An arginine on a loop of the target, dihydrofolate reductase from Sciscionella, stands out at this site. The starting design, a minibinder of 87 residues, surrounds it with acidic, aromatic and aliphatic side chains.

Target sequence: MTEIGLVAAVAENGVLGDRGGMPWKLPGDLARFKRFTLGHPIIMGRRTFESIGRPLPGRRNLVLSMGSGDPRVEWFSSLDQAVAAAGPGRAFVIGGATVYRAALPFADLVHLTRVHASPEGDTVWEPDLSAFTLAESTRYTEDEIPCTVELYRR

Starting binder: EEEEKKVLTEEEKKELVKEAKELKKRTIAFFDAIEKGENKEKLSKEAKKERDELMKEADKMFDILQKNGLNYEGGLSYILLYLYQYN

Structure prediction before any mutation:
Amino acid sequence: MTEIGLVAAVAENGVLGDRGGMPWKLPGDLARFKRFTLGHPIIMGRRTFESIGRPLPGRRNLVLSMGSGDPRVEWFSSLDQAVAAAGPGRAFVIGGATVYRAALPFADLVHLTRVHASPEGDTVWEPDLSAFTLAESTRYTEDEIPCTVELYRR
Amino acid sequence: EEEEKKVLTEEEKKELVKEAKELKKRTIAFFDAIEKGENKEKLSKEAKKERDELMKEADKMFDILQKNGLNYEGGLSYILLYLYQYN
């Protein structure tokens, strides 16, 4: 049985990024991302993988695409196939918006960083979390932009 | 410590974005050259030094891009994400 977690950062207005980048740098949130995901399979869309440019270390990288590519990662044509390949334990969906939307109905937990800003952006995701319970909420002011990290469970 | 604040031309902005893309290419090439198998988070002393220098370059360049309304460009936020994943 695979426990599916989403790990995302979204702005107050729902922006989570634009093609070519995210409109913020949050070193503290990157450290939390690493701590939360290290040692677990991570699932992402092809565009997200290509934006990063290399496999993230210390984790199986499972990439969704109709084709294949970089042989250093595992390629799947569907979320279901990637989850099956992840195997028992926890796997994390790390983006982008299309993959978050596809995975949310099957997610057991959502690690959501609320970035307290409203930047312009063309990629928006406003998840419906009404089926989840907010288990933890912590405000951080260590980065240039304050954020609140929320952990949702069901 | 006062950084220069000036309005850039459209051509100067294109050059900044090009520099950011080159930093990304240089980062990828460095790790391609030293990666020989399983992608482990632990880096050698020398590779960690280069990772730290690349992080400083990316952080500084992101600030310059942001001041010019270009903070989505060049993939620097993803480069910082990538570089931060190493010990």
């Amino acid at each position: 049985m695979t426990e599916i977690g989403l790990v995302a950062a979204v702005a107050e207005n729902g922006v989570l990024g634009d093609r070519g980048g995210m409109p913020w740098k949050l070193p503290g949130d990157l450290a939390r991302f690493k701590r939360f995901t290290l040692g677990h399979p991570i699932i992402m869309g092809r565009r997200t993988f290509e934006s990063i440019g290399r496999p993230l270390p210390g984790r199986r990288n499972l990439v969704l695409s109709m084709g294949s590519g970089d042989p250093r990662v595992e390629w799947f044509s569907s979320l279901d196939q990637a989850v099956a390949a992840a195997g028992p334990g926890r796997a994390f969906v790390i983006g982008g918006a299309t993959v978050y939307r596809a995975a949310l109905p099957f997610a057991d937990l959502v690690h959501l960083t609320r970035v307290h800003a409203s930047p312009e952006g063309d990629t928006v995701w406003e998840p419906d979390l009404s089926a989840f319970t907010l288990a933890e909420s912590t405000r951080y002011t260590e980065d240039e932009i304050p954020c609140t990290v929320e952990l949702y469970r069901r | 410590e006062e950084e220069e604040k000036k309005v850039l031309t459209e051509e100067e902005k294109k050059e900044l974005v090009k520099e950011a893309k080159e930093l990304k290419k240089r980062t990828i090439a460095f790790f391609d050259a030293i990666e020989k198998g399983e992608n482990k988070e632990k880096l050698s002393k020398e590779a960690k030094k280069e990772r730290d220098e690349l992080m400083k370059e990316a952080d500084k360049m992101f600030d310059i891009l942001q001041k010019n309304g270009l903070n989505y460009e060049g993939g620097l936020s993803y480069i910082l994400l990538y570089l931060y994943q190493y010990n």

That arginine is target Arg54. The binder's first helix lies against it, the second meets target Lys25, and the third covers a hydrophobic patch formed by target Leu30, Phe33 and Ile52. All structures and binding effects here, however believable, are computed rather than measured. Every mutation is in the binder, and each mutant is compared with the current lead, initially the starting design.

Does the mutant with Glu41 to Ile and Tyr82 to Leu bind worse than the starting design?

Result: No, it is predicted to bind better. Loop residue 41 trades target Pro57 for Lys34 and now offers target Leu38 a nonpolar partner. In the third helix, Leu82 still rests against target Arg54 but gives up tyrosine's hydrogen bond to it and contact with target Ile52. Either mutation could be responsible, and both are carried forward.

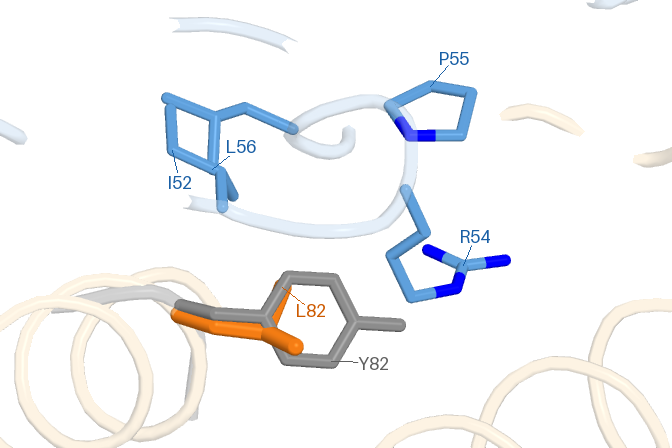
Tyr82 to Leu beside target Ile52 and Arg54, with the old side chain gray, the new one orange and target residues blue. Only one of the repeated predictions is pictured each time, with dashes for its possible hydrogen bonds; the text follows the consensus of the predictions, so the two can differ.

What do Asn39 to Ser, Gly75 to Ala and Ser77 to Ala do to binding?

Result: They leave predicted binding about unchanged. Loop residue 39 loses its hydrogen bonds to target Gly58 and Arg59, Ala77 loses serine's bond to target Met22, and Ala75 adds little. A new backbone bond from binder Gly74 to target Met22 may compensate. The current lead stays.

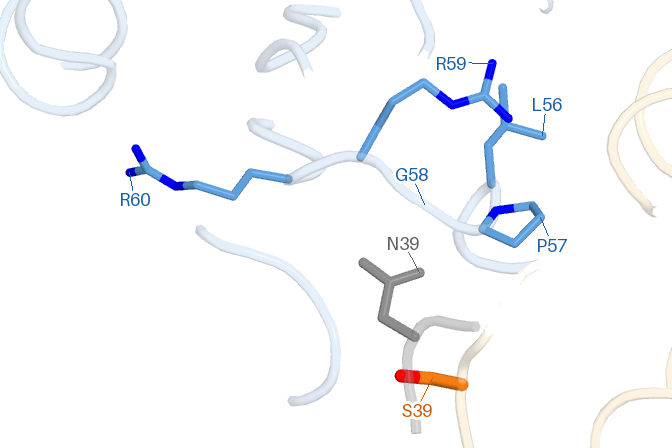
Asn39 to Ser near target Pro57, Gly58 and Arg59.

Can we order Lys24 to Leu, Tyr78 to Thr and Leu82 to Tyr without worrying about losing binding?

Result: No, predicted binding drops sharply. In the first helix, Leu24 cannot keep lysine's hydrogen bond to the backbone of target Ser51. In the third, Thr78 bonds to target Gly20 and Ser51 but no longer reaches Asp18 or Gly21. Tyr82 adds bonds to the target backbone, apparently without offsetting the cost.

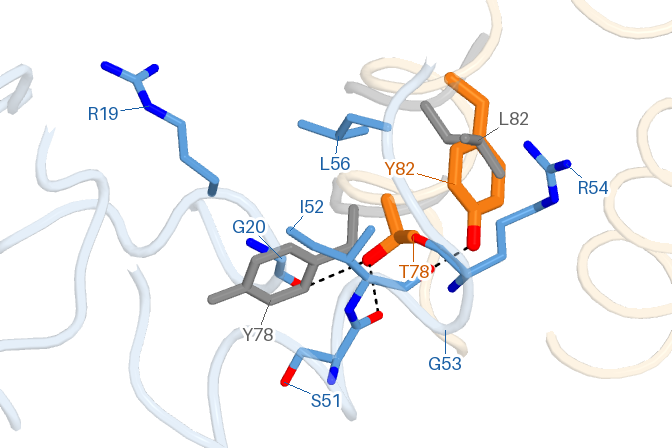
Tyr78 to Thr and Leu82 to Tyr among target Gly20, Ser51, Ile52 and Arg54.

Is the mutant with Lys40 to Val and Leu82 to Phe a worse binder than the current lead?

Result: Yes, it is predicted to be worse. Loop residue 40 only grazes target Pro57 either way, while Phe82 keeps target Arg54 and adds Ile52 and Leu56. These extra contacts do not explain the decline.

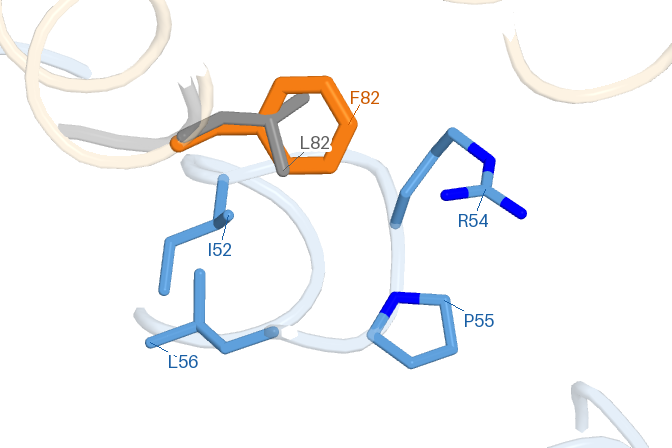
Leu82 to Phe beside target Ile52, Arg54 and Leu56.

How do Asn39 to Leu, Asp59 to Ser and Tyr86 to Trp affect binding?

Result: They greatly impair modelled binding. Leu39 lets go of the target loop around Gly58. In the second helix, Ser59 hydrogen-bonds to target Lys25 where aspartate made a salt bridge. Near the binder's end, Trp86 loses tyrosine's hold on target Arg54 and Pro57. Any of these losses could matter.

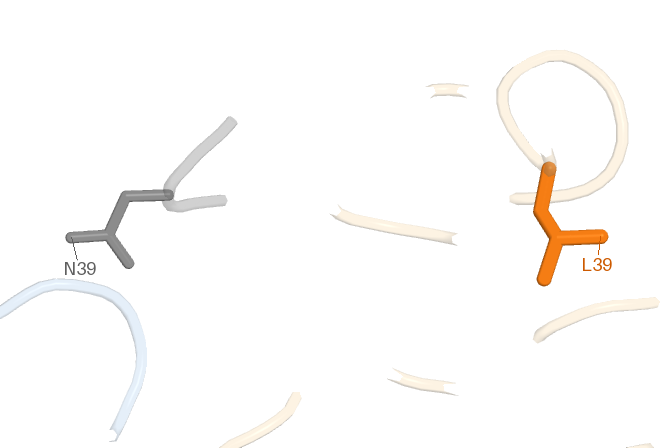
Asn39 to Leu, with the old binder laid onto the new pose and no target residue near enough to draw.

Could we adopt Phe31 to Tyr and Asp63 to Glu without sacrificing binding?

Result: No, binding is expected to drop. Either ring at position 31, in the first helix, lies against target Arg54. Glu63, in the second, keeps its negative charge yet loses the salt bridge to target Lys25, suggesting that side-chain length matters there.

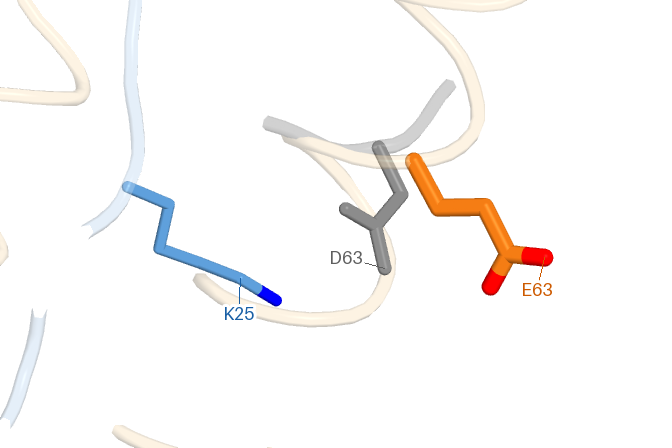
Asp63 to Glu near target Lys25.

Do Phe31 to His, Asn39 to Glu and Ser77 to Ala make a weaker binder than the current lead?

Result: Yes, far weaker in the prediction. His31 still meets target Arg54, but Glu39 leaves the target's Gly58 loop and Ala77 loses the hydrogen bond to target Met22. Ala77 is tolerated in an earlier mutant, so suspicion falls on the other two.

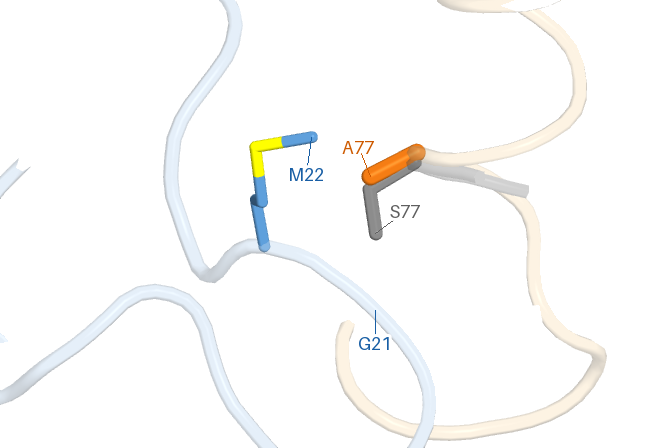
Ser77 to Ala beside target Gly21 and Met22.

What happens to binding with Asn39 to Tyr, Leu81 to Val and Gln85 to Tyr?

Result: It is predicted to suffer badly. Tyr39 exchanges its bonds to target Gly58 and Arg59 for one to Arg72. In the third helix, Tyr85 keeps glutamine's partners, but the shorter Val81 touches only target Leu30, losing Phe33 and Ile52. Underfilling that hydrophobic patch is one plausible cost.

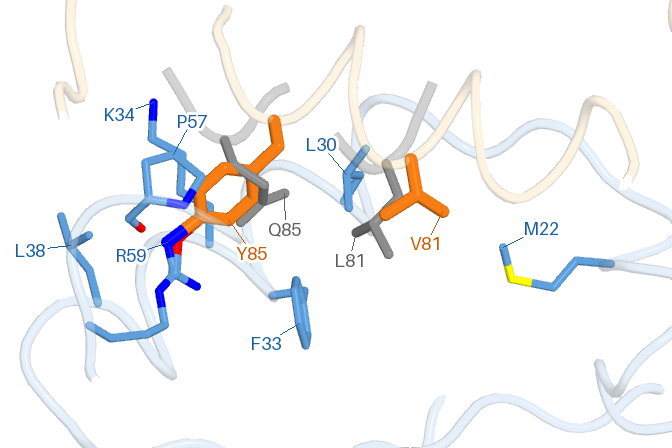
Gln85 to Tyr and Leu81 to Val among target Leu30, Phe33, Lys34, Pro57 and Arg59.

Is it safe to order Asn39 to Ser with Tyr86 to Ser?

Result: No, computed binding falls steeply. Ser39 has no stable partner, and little Ser86 only brushes target Lys34, whereas tyrosine bonds to target Arg54 and covers Pro57. Because Ser39 is tolerated in an earlier combination, losing Tyr86 is the likelier cause.

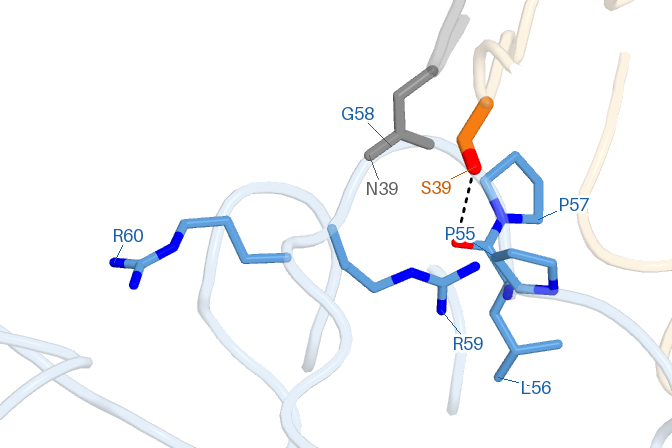
Asn39 to Ser beside the target stretch from Pro55 to Arg60.

Is the mutant with Phe62 to Lys, Leu81 to Phe and Tyr86 to Asp worse than the current lead?

Result: Yes, its predicted binding is much worse. In the second helix, Lys62 gives up the ring's packing against target Trp24 and Lys25. Phe81 and Asp86 lose their lasting contacts altogether. Given the Val81 mutant too, the hydrophobic patch may need leucine's particular shape.

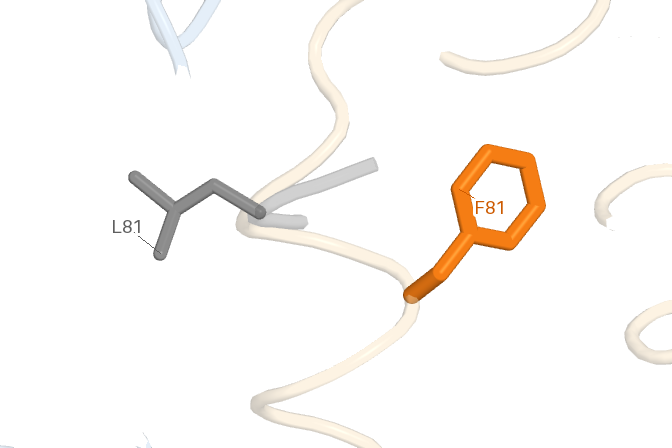
Leu81 to Phe, with the old binder overlaid on the new pose and no target residue close enough to show.

What effect do Ile28 to Val, Phe62 to Tyr and Leu82 to Thr have on binding?

Result: They impair predicted binding. Tyr62 keeps the ring contacts and adds hydrogen bonds to the backbone of target Met22 and Trp24. However, Val28 in the first helix and Thr82 are both smaller and only skim target Arg54, so looser packing there may outweigh the gain.

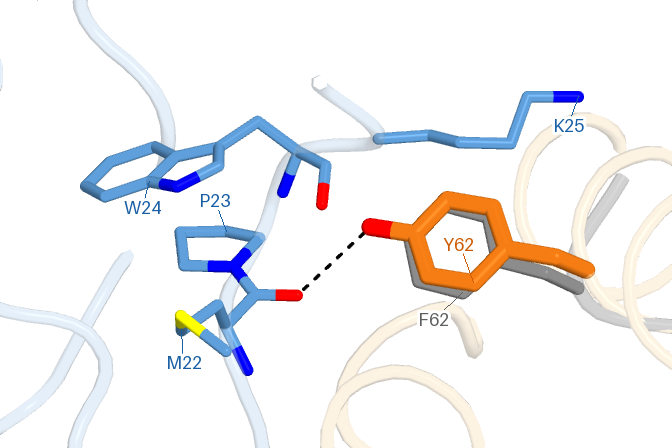
Phe62 to Tyr beside target Met22, Trp24 and Lys25.

Can we introduce Asp32 to Met, Lys40 to Leu and Tyr84 to Trp and count on keeping binding?

Result: No, a large drop is predicted. Uncharged Met32, in the first helix, forfeits salt bridges to target Arg54 and Arg72, probably the main cost. Residue 40 stays peripheral, while Trp84 in the third helix retains target Pro27 and Leu30 and adds Ala31.

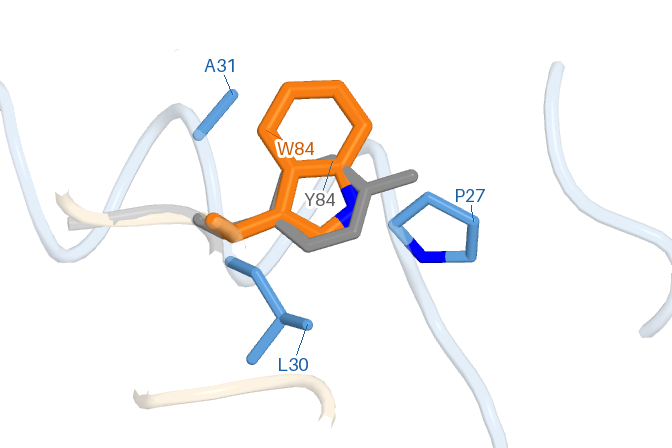
Tyr84 to Trp beside target Pro27, Leu30 and Ala31.

Does the mutant with Glu35 to Asp, Ile79 to Thr and Tyr84 to Asn bind worse than the current lead?

Result: No, it is predicted to bind better. Loop residue Asp35 preserves the salt bridge to target Arg54, and position 79 in the third helix has no regular target partner before or after. Asn84 releases target Pro27, keeps Leu30 and gains a bond from its own backbone to target Lys34. No mutation can be credited alone, and all three join the current lead.

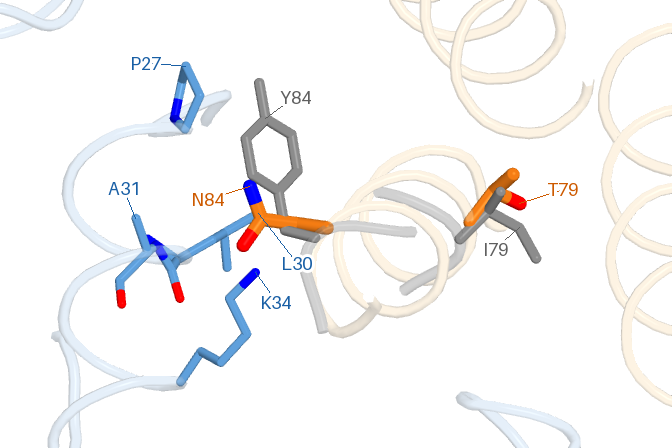
Tyr84 to Asn and Ile79 to Thr, with target Pro27, Leu30 and Lys34.

What do Gln66 to Asn, Leu81 to Arg and Tyr86 to Asn do to binding?

Result: They severely impair predicted binding. The mutant cannot be placed reliably on the target, so its contacts are unknown. In the current lead, Gln66 of the second helix is marginal, Leu81 fills the hydrophobic patch and Tyr86 engages target Lys34, Arg54 and Pro57. Putting a charge into that patch and removing the ring could both hurt.

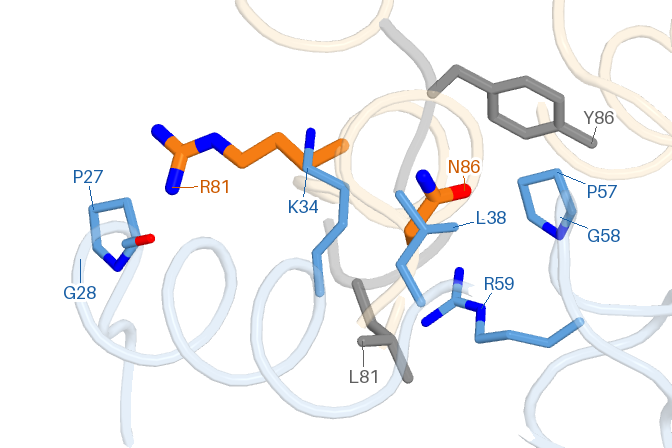
Leu81 to Arg and Tyr86 to Asn, laid onto the earlier design's pose near target Pro27, Lys34, Pro57 and Arg59.

Can we order Ile28 to Phe with Phe31 to Tyr without risking binding?

Result: No, binding is expected to fall. Phe28 keeps target Gly53 and adds Arg54, which Tyr31 still touches. Meanwhile binder Tyr86 loses its hydrogen bond to that arginine, and binder Asn39 its bond to target Leu56. The added bulk may disturb the fit along this target loop.

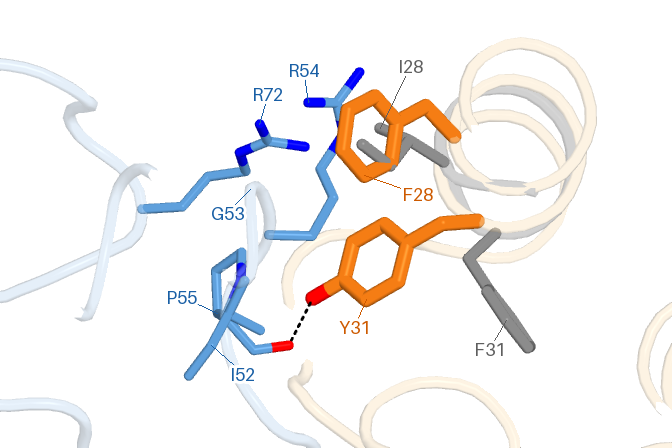
Ile28 to Phe and Phe31 to Tyr near target Gly53, Arg54 and Pro55.

The best design overall carries Glu35 to Asp, Glu41 to Ile, Ile79 to Thr, Tyr82 to Leu and Tyr84 to Asn. It is predicted to bind better than the start, with a confidently modelled interface.

Final binder: EEEEKKVLTEEEKKELVKEAKELKKRTIAFFDAIDKGENKIKLSKEAKKERDELMKEADKMFDILQKNGLNYEGGLSYTLLLLNQYN

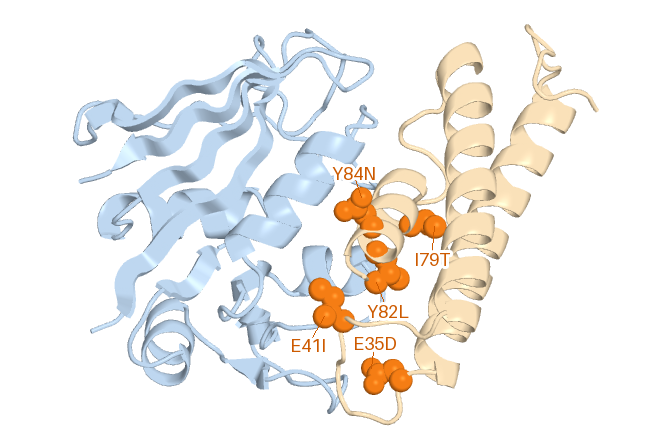
The whole final complex, with the target pale blue, the binder pale orange and side chains that differ from the start as orange spheres.

So what does this target want? Since the mutations come in groups, each preference is an inference. Around target Arg54, the predictions favor acids at binder positions 32 and 35, with packing from binder Ile28, Phe31 and Leu82. At target Trp24 and Lys25, they favor a ring at binder position 62 and aspartates at 59 and 63. The hydrophobic patch suits binder Leu81, while binder Asn39, Gln85 and Tyr86 hold the target loop around Pro57, and binder Lys24 and Tyr78 meet target Ser51. Nonpolar Ile41 and small, polar Asn84 on the binder accompany the predicted gains.

The predictions argue against removing the salt bridges, resizing or charging binder Leu81, replacing binder Phe31 or Tyr86, and putting longer side chains at binder position 39. They also disfavor aromatic rings at binder position 82, where touching more of the target does not bring better predicted binding.